Nanobody design against glucose-1-phosphate adenylyltransferase

The target is glucose-1-phosphate adenylyltransferase from Chloroflexota, possibly a single domain of it.

Target sequence: MQLTNAADLLALNRHYLTTGGDTPQLAPRTVGQHTHLITPLRIEEGTTIGPGCVIGPRVYIERNCRIGADVLIKDAVILRDTVIEDGKQVVGEVVS

Starting nanobody, numbered sequentially along the chain: QVQLVESGGGLVQAGGSLRLSCAASGFTGRIDSMAWYRQAPGKEREWVAAIIIYVDYIRYADSVKGRFTISRDNAKNTVYLQMNSLKPEDTAVYYCNVIAETSPYRTGQYWGQGTQVTVSA

Computed backbone of the complex, before any changes:
């Protein structure tokens, strides 16, 4: 299967996460205090997440991302090696 | 038709207070969060405070903790920002931000047009 745009990735992400049930695959390297992780959610290894974030539902974060403080991520795919600065909101999009 | 209408901005002396309001209307799905951002001339827009409704969580930027209070009125879909002990560096255009579901499994982000806050020394 070839994915040619962000809408295809978002649709695939929603389908994959919802058909895989509510069992999260969470392997972040660090998670800051007061951060909320909301299923369905997948976080690959090497990723760091700052304090005060709200991550999910329907979020896929690939490996080795750096998520800052006070970040909101919902309905989104974060591609590998991505930096999300403090206070950002990532909603309904694919970020690289 | 989604609308976000900010009000309450103005000119105030340092040490003073202002209360901003943002009325949200036209949303057909659940509102997930309501927030305030601000942008000073020549700077990037920055987050100020947020209510993340679907997890019942309120968060403030470090620069405004203890001085600003965010609150909302569920019945009117209105979010407020009470700004006390204002400083010249709080001068900015303040923007209302809403995150809301637009259909099952789809979420959108919406911005108001902003209200000017000017704090004189």

All structures and binding effects here are computed estimates that only experiments could confirm.

Round 1. Mutating the nanobody's Val55 to Met and Tyr57 to Thr in CDR2, with Thr107 to Tyr in CDR3, is predicted to be very damaging. Val55 and Tyr57 originally cover the target's His36 and Val54, while Thr107 hydrogen-bonds to its Lys74 and Asp75. The variant has no reliable pose, so the cause is unresolved. The starting design remains the parent sequence, the best so far and the basis for further mutations.

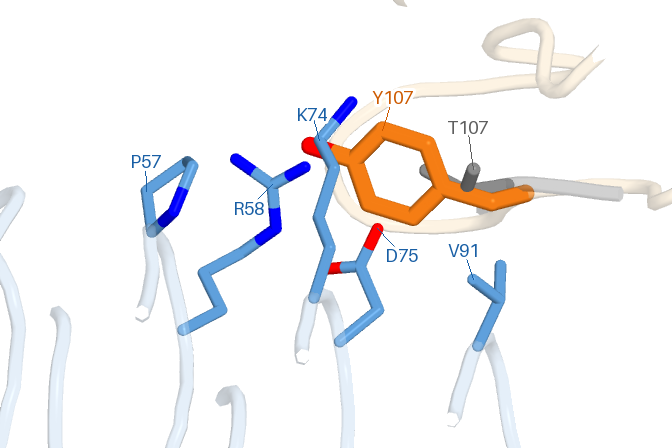
Thr107 to Tyr overlaid on the parent pose near target Lys74, Asp75 and Val91, with the old side chain gray, the new one orange and target residues blue. The close-ups each come from a single predicted structure, whose polar contacts are dashed; the text counts only contacts that most of the models share.

Round 2. With Gly29 to Arg in CDR1 and Ile99 to Val in CDR3, computed binding goes up. Position 29 makes no lasting target contact before or after. The shorter Val99 keeps the target's Val91 but leaves its Leu72 and Gln89, and the nanobody's Tyr37 loses a hydrogen bond to Gln89. Meanwhile, nanobody Asp32 packs against target Lys74, and the Thr107 backbone bonds to target Asp75. The loops may settle better, though neither mutation can be credited alone. Both enter the parent sequence.

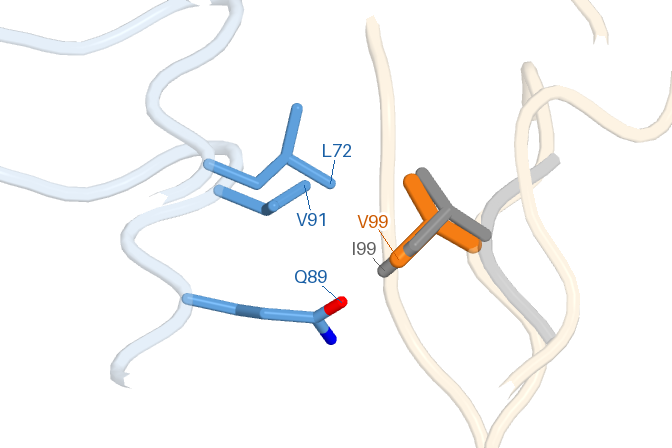
Ile99 to Val, with target Leu72, Gln89 and Val91.

Round 3. Val99 to Ile and Arg106 to Pro, both in CDR3, are predicted to impair binding. Ile99 still packs only on the target's Val91. Proline removes a like-charge pairing with the target's helical Arg14, but also gives up packing there. Nanobody Glu101 gains a salt bridge to target Arg58 and Tyr37 regains its bond to Gln89, but Tyr37 loses the target's Gly87 backbone and Asp32 stops packing on Lys74. These losses may outweigh the gains, and the pair is dropped.

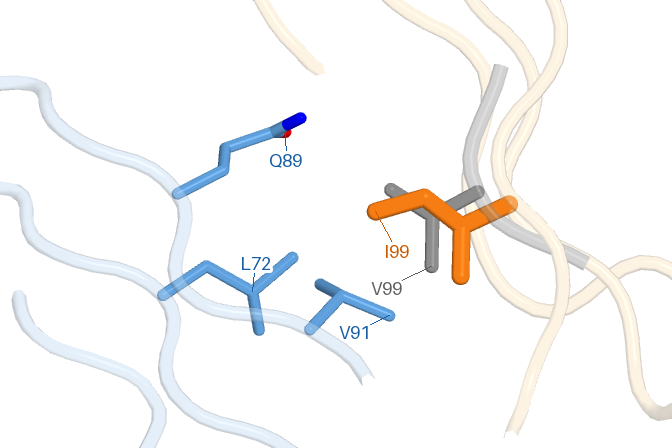
Val99 to Ile, with target Leu72, Gln89 and Val91.

Round 4. Tyr57 to Ser, Thr107 to Ser and Gly108 to Ser are predicted to be tolerated, with essentially no net change. Ser57 gives up the tyrosine's packing and its hydrogen bond to the target's His34 backbone, which nanobody Arg59 now engages instead. Ser107 keeps the bonds to target Lys74 and Asp75, while position 108 still only grazes Val91. Gains and losses may cancel, and the parent sequence stays.

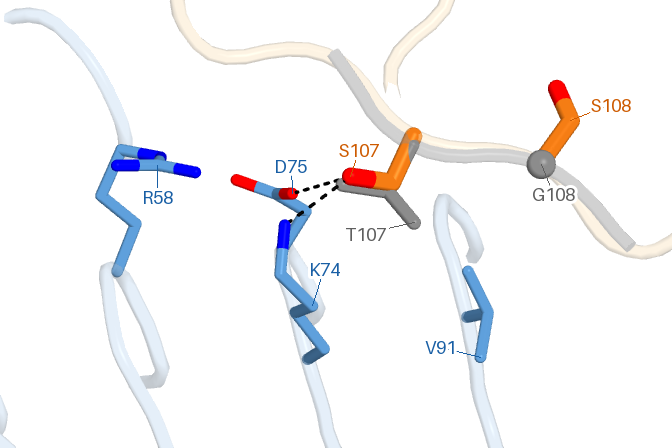
Thr107 to Ser and Gly108 to Ser, with target Arg58, Lys74, Asp75 and Val91.

Round 5. Computed binding goes down sharply with Tyr54 to Gln and Val55 to Tyr in CDR2, plus Gly108 to Trp. The nanobody's Tyr54 lies across the target's Ile38, Val54, Pro57, Leu72 and Lys74 and hydrogen-bonds to the Gly56 backbone, whereas glutamine hardly reaches this surface. Tyr55 keeps the valine's partners, Trp108 adds little contact, and Thr107 loses its bond to target Lys74. Losing the ring at 54 is a plausible cause, though not an isolated one. None is kept.

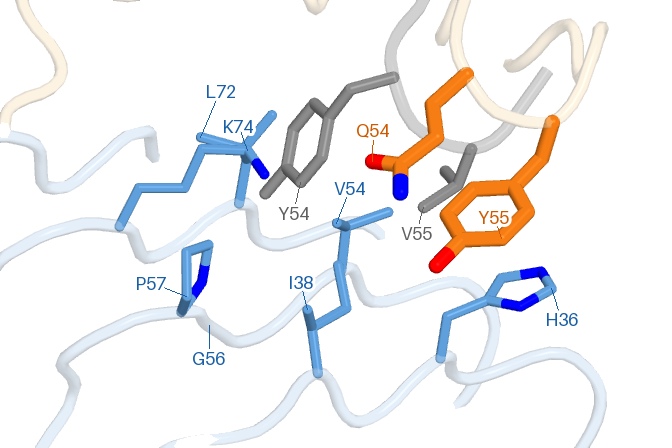
Tyr54 to Gln and Val55 to Tyr, with target His36, Ile38, Val54, Gly56, Pro57, Leu72 and Lys74.

Round 6. Tyr54 to Met, Tyr57 to Phe and Arg106 to Tyr are predicted to impair binding severely. The model cannot place this variant with confidence. Both CDR2 mutations remove hydroxyls from residues that bond to the target backbone, at Gly56 and His34, so hydrophobic bulk alone may be insufficient. Arg106, which rests on target Arg14, could also matter. The parent sequence is unchanged.

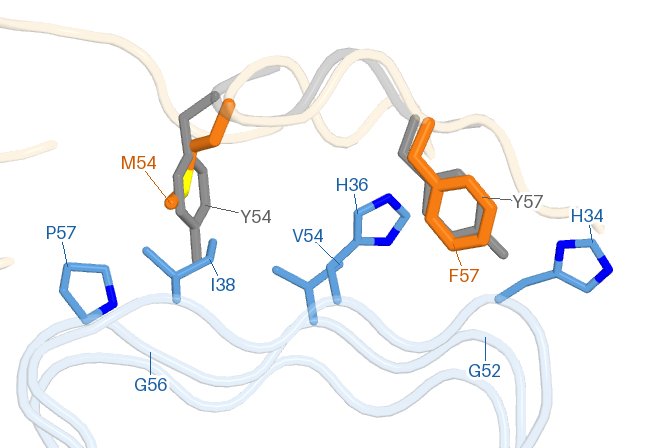
Tyr54 to Met and Tyr57 to Phe, with target His34, His36, Ile38, Gly52, Val54, Gly56 and Pro57.

Round 7. Thr107 to Ser alone is predicted to be advantageous. Serine keeps the hydrogen bonds to the target's Lys74 and Asp75, while shedding packing on Lys74 and Val91 and the backbone bond to Asp75. Lost contacts do not explain a gain, but the hydroxyl may fit more easily without the neighboring methyl. The result also suggests that the other mutations in round 4 together offset this benefit. Ser107 is carried forward.

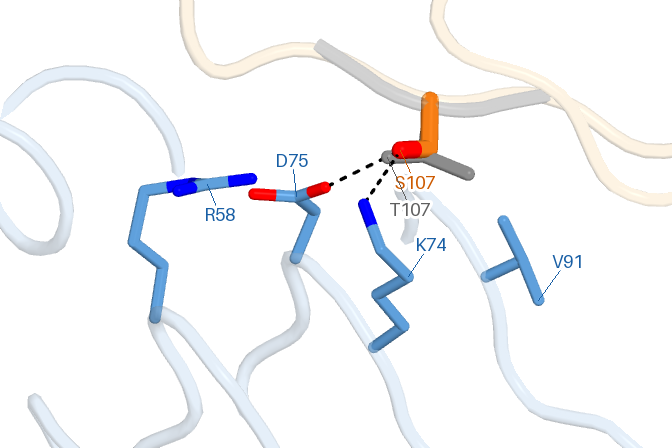
Thr107 to Ser, with target Arg58, Lys74, Asp75 and Val91.

Round 8. Combining Ser33 to Ala in CDR1 with Val99 to Leu and Ser107 to Thr makes computed binding go down. Ala33 loses a faint contact with the target's Leu72 and Gln89, while Leu99 extends onto Gln89. Nanobody Tyr37 loses its hold on target Gly87 and Gln89, and Asp32 no longer packs on Lys74. Undoing round 7 probably contributes, and the larger leucine may displace its neighbors. The set is discarded.

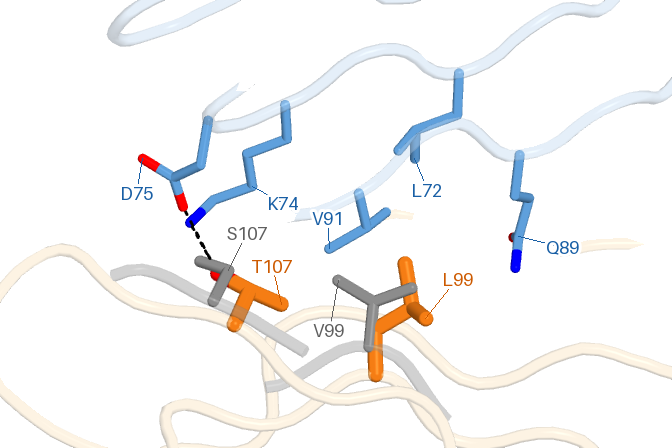
Ser107 to Thr and Val99 to Leu, with target Leu72, Lys74, Asp75, Gln89 and Val91.

Round 9. Ala35 to Asn in CDR1, Val55 to Trp and Ser107 to His are predicted to be highly damaging. No dependable complex emerges. Each enlarges a small side chain, facing the target's Gln89, its His36 and Ile38 patch, and its Lys74 and Asp75 pair, respectively. Crowding at any of these sites is possible, and the parent sequence stands.

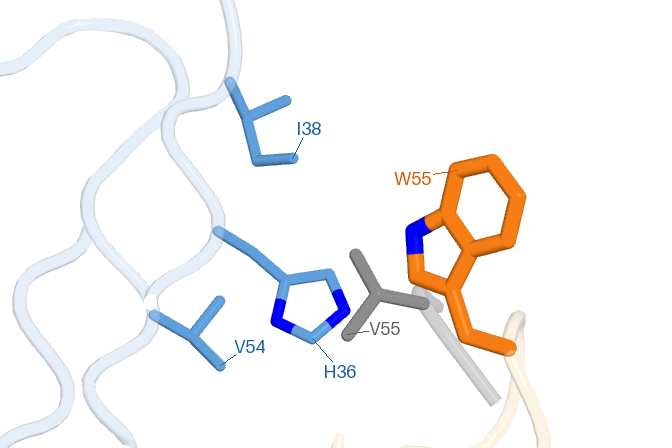
Val55 to Trp overlaid on the parent pose, with target His36, Ile38 and Val54.

Round 10. Ser33 to Ala, Ala35 to Ser and Gly108 to Ala are predicted to improve binding. Ala35 only brushes the target's Gln89, but serine's hydroxyl hydrogen-bonds to it. Ala33 and Ala108 stay at the margins of target Leu72 and Val91, and nanobody Gln109 stops packing on Val91. The new bond is the most visible explanation, although it is not tested alone. All three join the parent sequence.

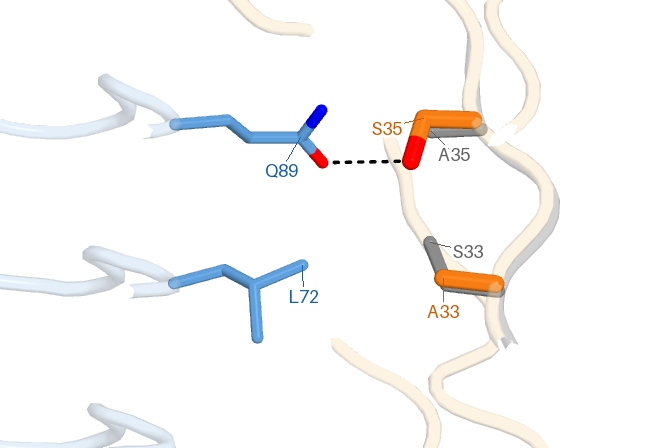
Ser33 to Ala and Ala35 to Ser, with target Leu72 and Gln89.

Round 11. With Val55 to Glu, Tyr57 to Arg and Val99 to Ile, computed binding goes down steeply. The variant's placement is uncertain. It puts charges where CDR2 packs around the target's His36, Ile38 and Val54, and burying them on this largely nonpolar patch would probably be costly. Ile99 also adds bulk beside target Val91. These mutations are set aside.

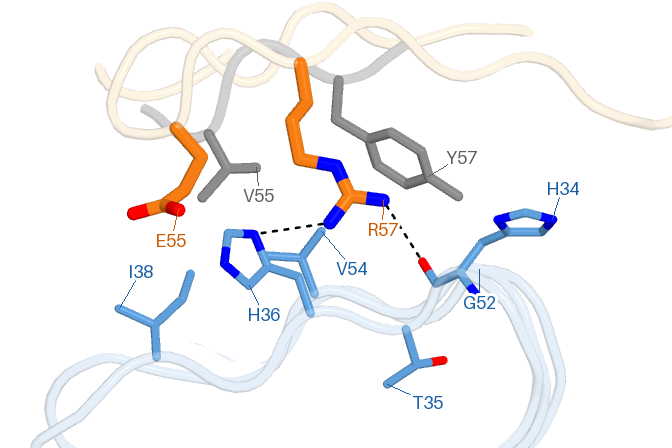
Tyr57 to Arg and Val55 to Glu, with target His34, Thr35, His36, Ile38, Gly52 and Val54.

Round 12. Asp32 to Ile in CDR1 and Arg59 to Gly in CDR2 are predicted to be very damaging. In the parent sequence, Asp32 forms a salt bridge with the target's Lys74, and Arg59 with its Asp70. Neither replacement can pair with a charge, which may be why no convincing pose is found. Both original residues stay.

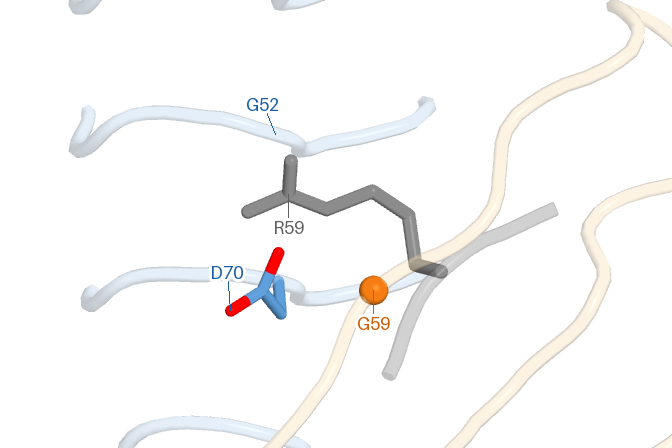
Arg59 to Gly, with target Gly52 and Asp70.

Round 13. Tyr105 to Phe in CDR3 is predicted to be tolerated, leaving binding about level. The ring still packs on the target's Arg14 and Arg58 and now also meets Thr18. The hydroxyl therefore seems dispensable, but with no clear gain the parent sequence keeps Tyr105.

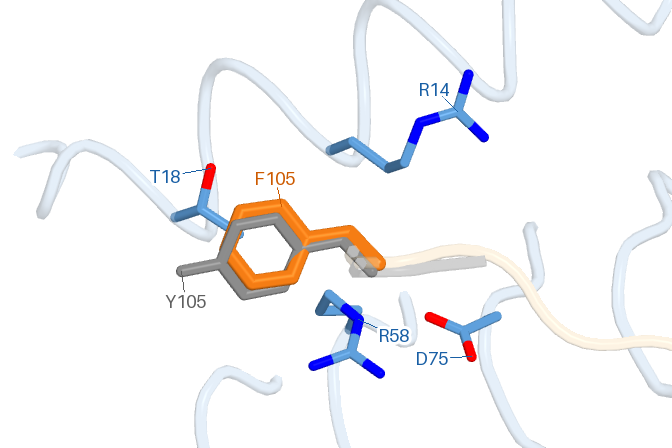
Tyr105 to Phe, with target Arg14, Thr18, Arg58 and Asp75.

Round 14. Together, Asp32 to Thr, Ser35 to Asn and Tyr105 to Phe are predicted to impair binding greatly. The complex cannot be modelled reliably. Since Phe105 alone is neutral, suspicion falls on CDR1: Thr32 cannot form the salt bridge to target Lys74, and Asn35 may be too large for serine's place beside target Gln89. The variant is not retained.

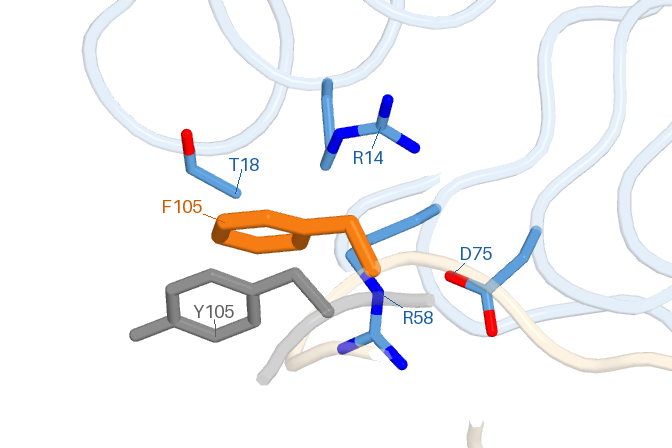
Tyr105 to Phe overlaid on the parent pose, with target Arg14, Thr18, Arg58 and Asp75.

Round 15. Ser107 to Arg by itself makes computed binding go down drastically. The serine's bonds to the target's Lys74 and Asp75 give way to no well-defined pose. Arginine could in principle pair with Asp75, but it is long and brings positive charge near Lys74. The tyrosine and histidine variants also fare badly and serine beats threonine, which suggests limited room. Ser107 stays.

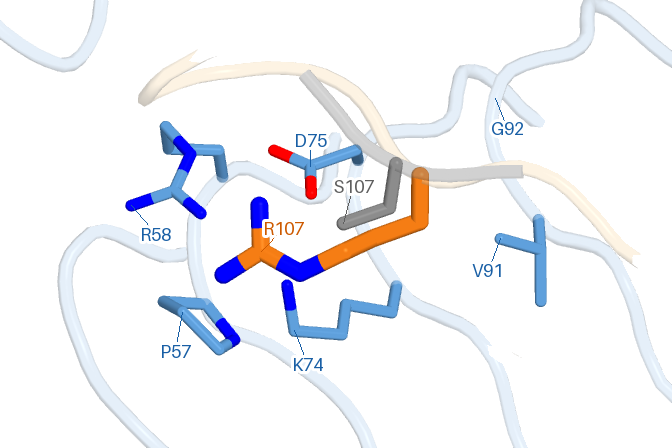
Ser107 to Arg overlaid on the parent pose, with target Pro57, Arg58, Lys74, Asp75, Val91 and Gly92.

Round 16. Arg59 to Tyr is predicted to be damaging. Tyrosine packs on the target's Asp70 and bonds to its backbone, but the salt bridge is gone. Nanobody Asn97 and Gln109 also lose hydrogen bonds to target Gln89, although Tyr37 gains one and Trp47 and Gln109 add packing. The charge pair appears worth more than these replacements, and Arg59 is retained.

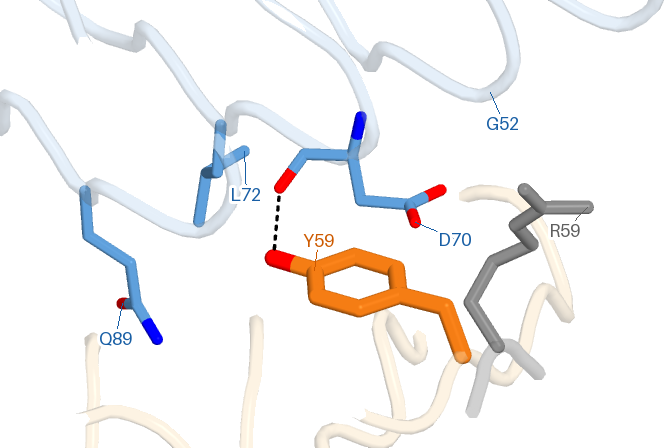
Arg59 to Tyr, with target Gly52, Asp70, Leu72 and Gln89.

Round 17. Tyr54 to Glu with Val99 to Asn is predicted to impair binding heavily. No trustworthy pose results. Glutamate might pair with the target's Lys74, but it lacks the ring that covers target Val54, Pro57 and Leu72, while asparagine sets a polar group against target Val91. Either could be responsible, and neither is adopted.

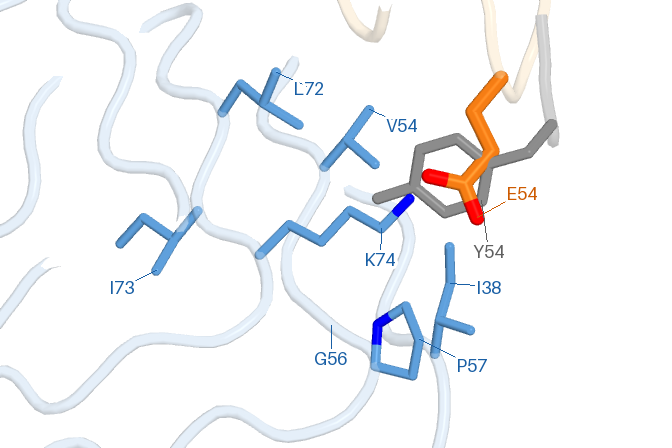
Tyr54 to Glu, with target Ile38, Val54, Gly56, Pro57, Leu72, Ile73 and Lys74.

The best design is the parent sequence from round 10, carrying Gly29 to Arg, Ser33 to Ala, Ala35 to Ser, Ile99 to Val, Thr107 to Ser and Gly108 to Ala. Its predicted binding is far better than the starting design's, and its interface is modelled with confidence.

Final nanobody: QVQLVESGGGLVQAGGSLRLSCAASGFTRRIDAMSWYRQAPGKEREWVAAIIIYVDYIRYADSVKGRFTISRDNAKNTVYLQMNSLKPEDTAVYYCNVVAETSPYRSAQYWGQGTQVTVSA

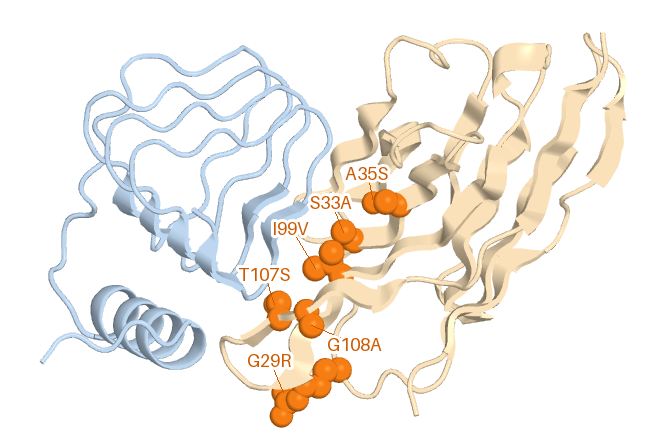
The whole final complex, with the target pale blue, the nanobody pale orange and side chains that differ from the start as orange spheres.

The predictions favor aromatic and nonpolar cover from CDR2 over the target's His36, Ile38, Val54, Pro57 and Leu72, supplied by nanobody Ile52, Tyr54, Val55 and Tyr57. Every variant replacing Tyr54 or Val55 fares much worse, though always alongside other mutations, whereas Tyr57 can give way to serine in one combination. Complementary charges flank this patch, with nanobody Asp32 facing target Lys74 and Arg59 facing Asp70.

The target's strand residue Gln89 is best met by polar partners, here Ser35, Asn97 and Gln109, with framework Tyr37 and Trp47 holding the nearby Gly87. In CDR3, the predictions favor a compact valine at 99 against target Val91 and a small hydroxyl at 107 for target Lys74 and Asp75, and they accept either tyrosine or phenylalanine at 105 against target Arg14 and Arg58. They argue against bulk at 107 and loss of the charge at 59 and, less directly, against asparagine at 35, an uncharged residue at 32 and new charges on the CDR2 packing face.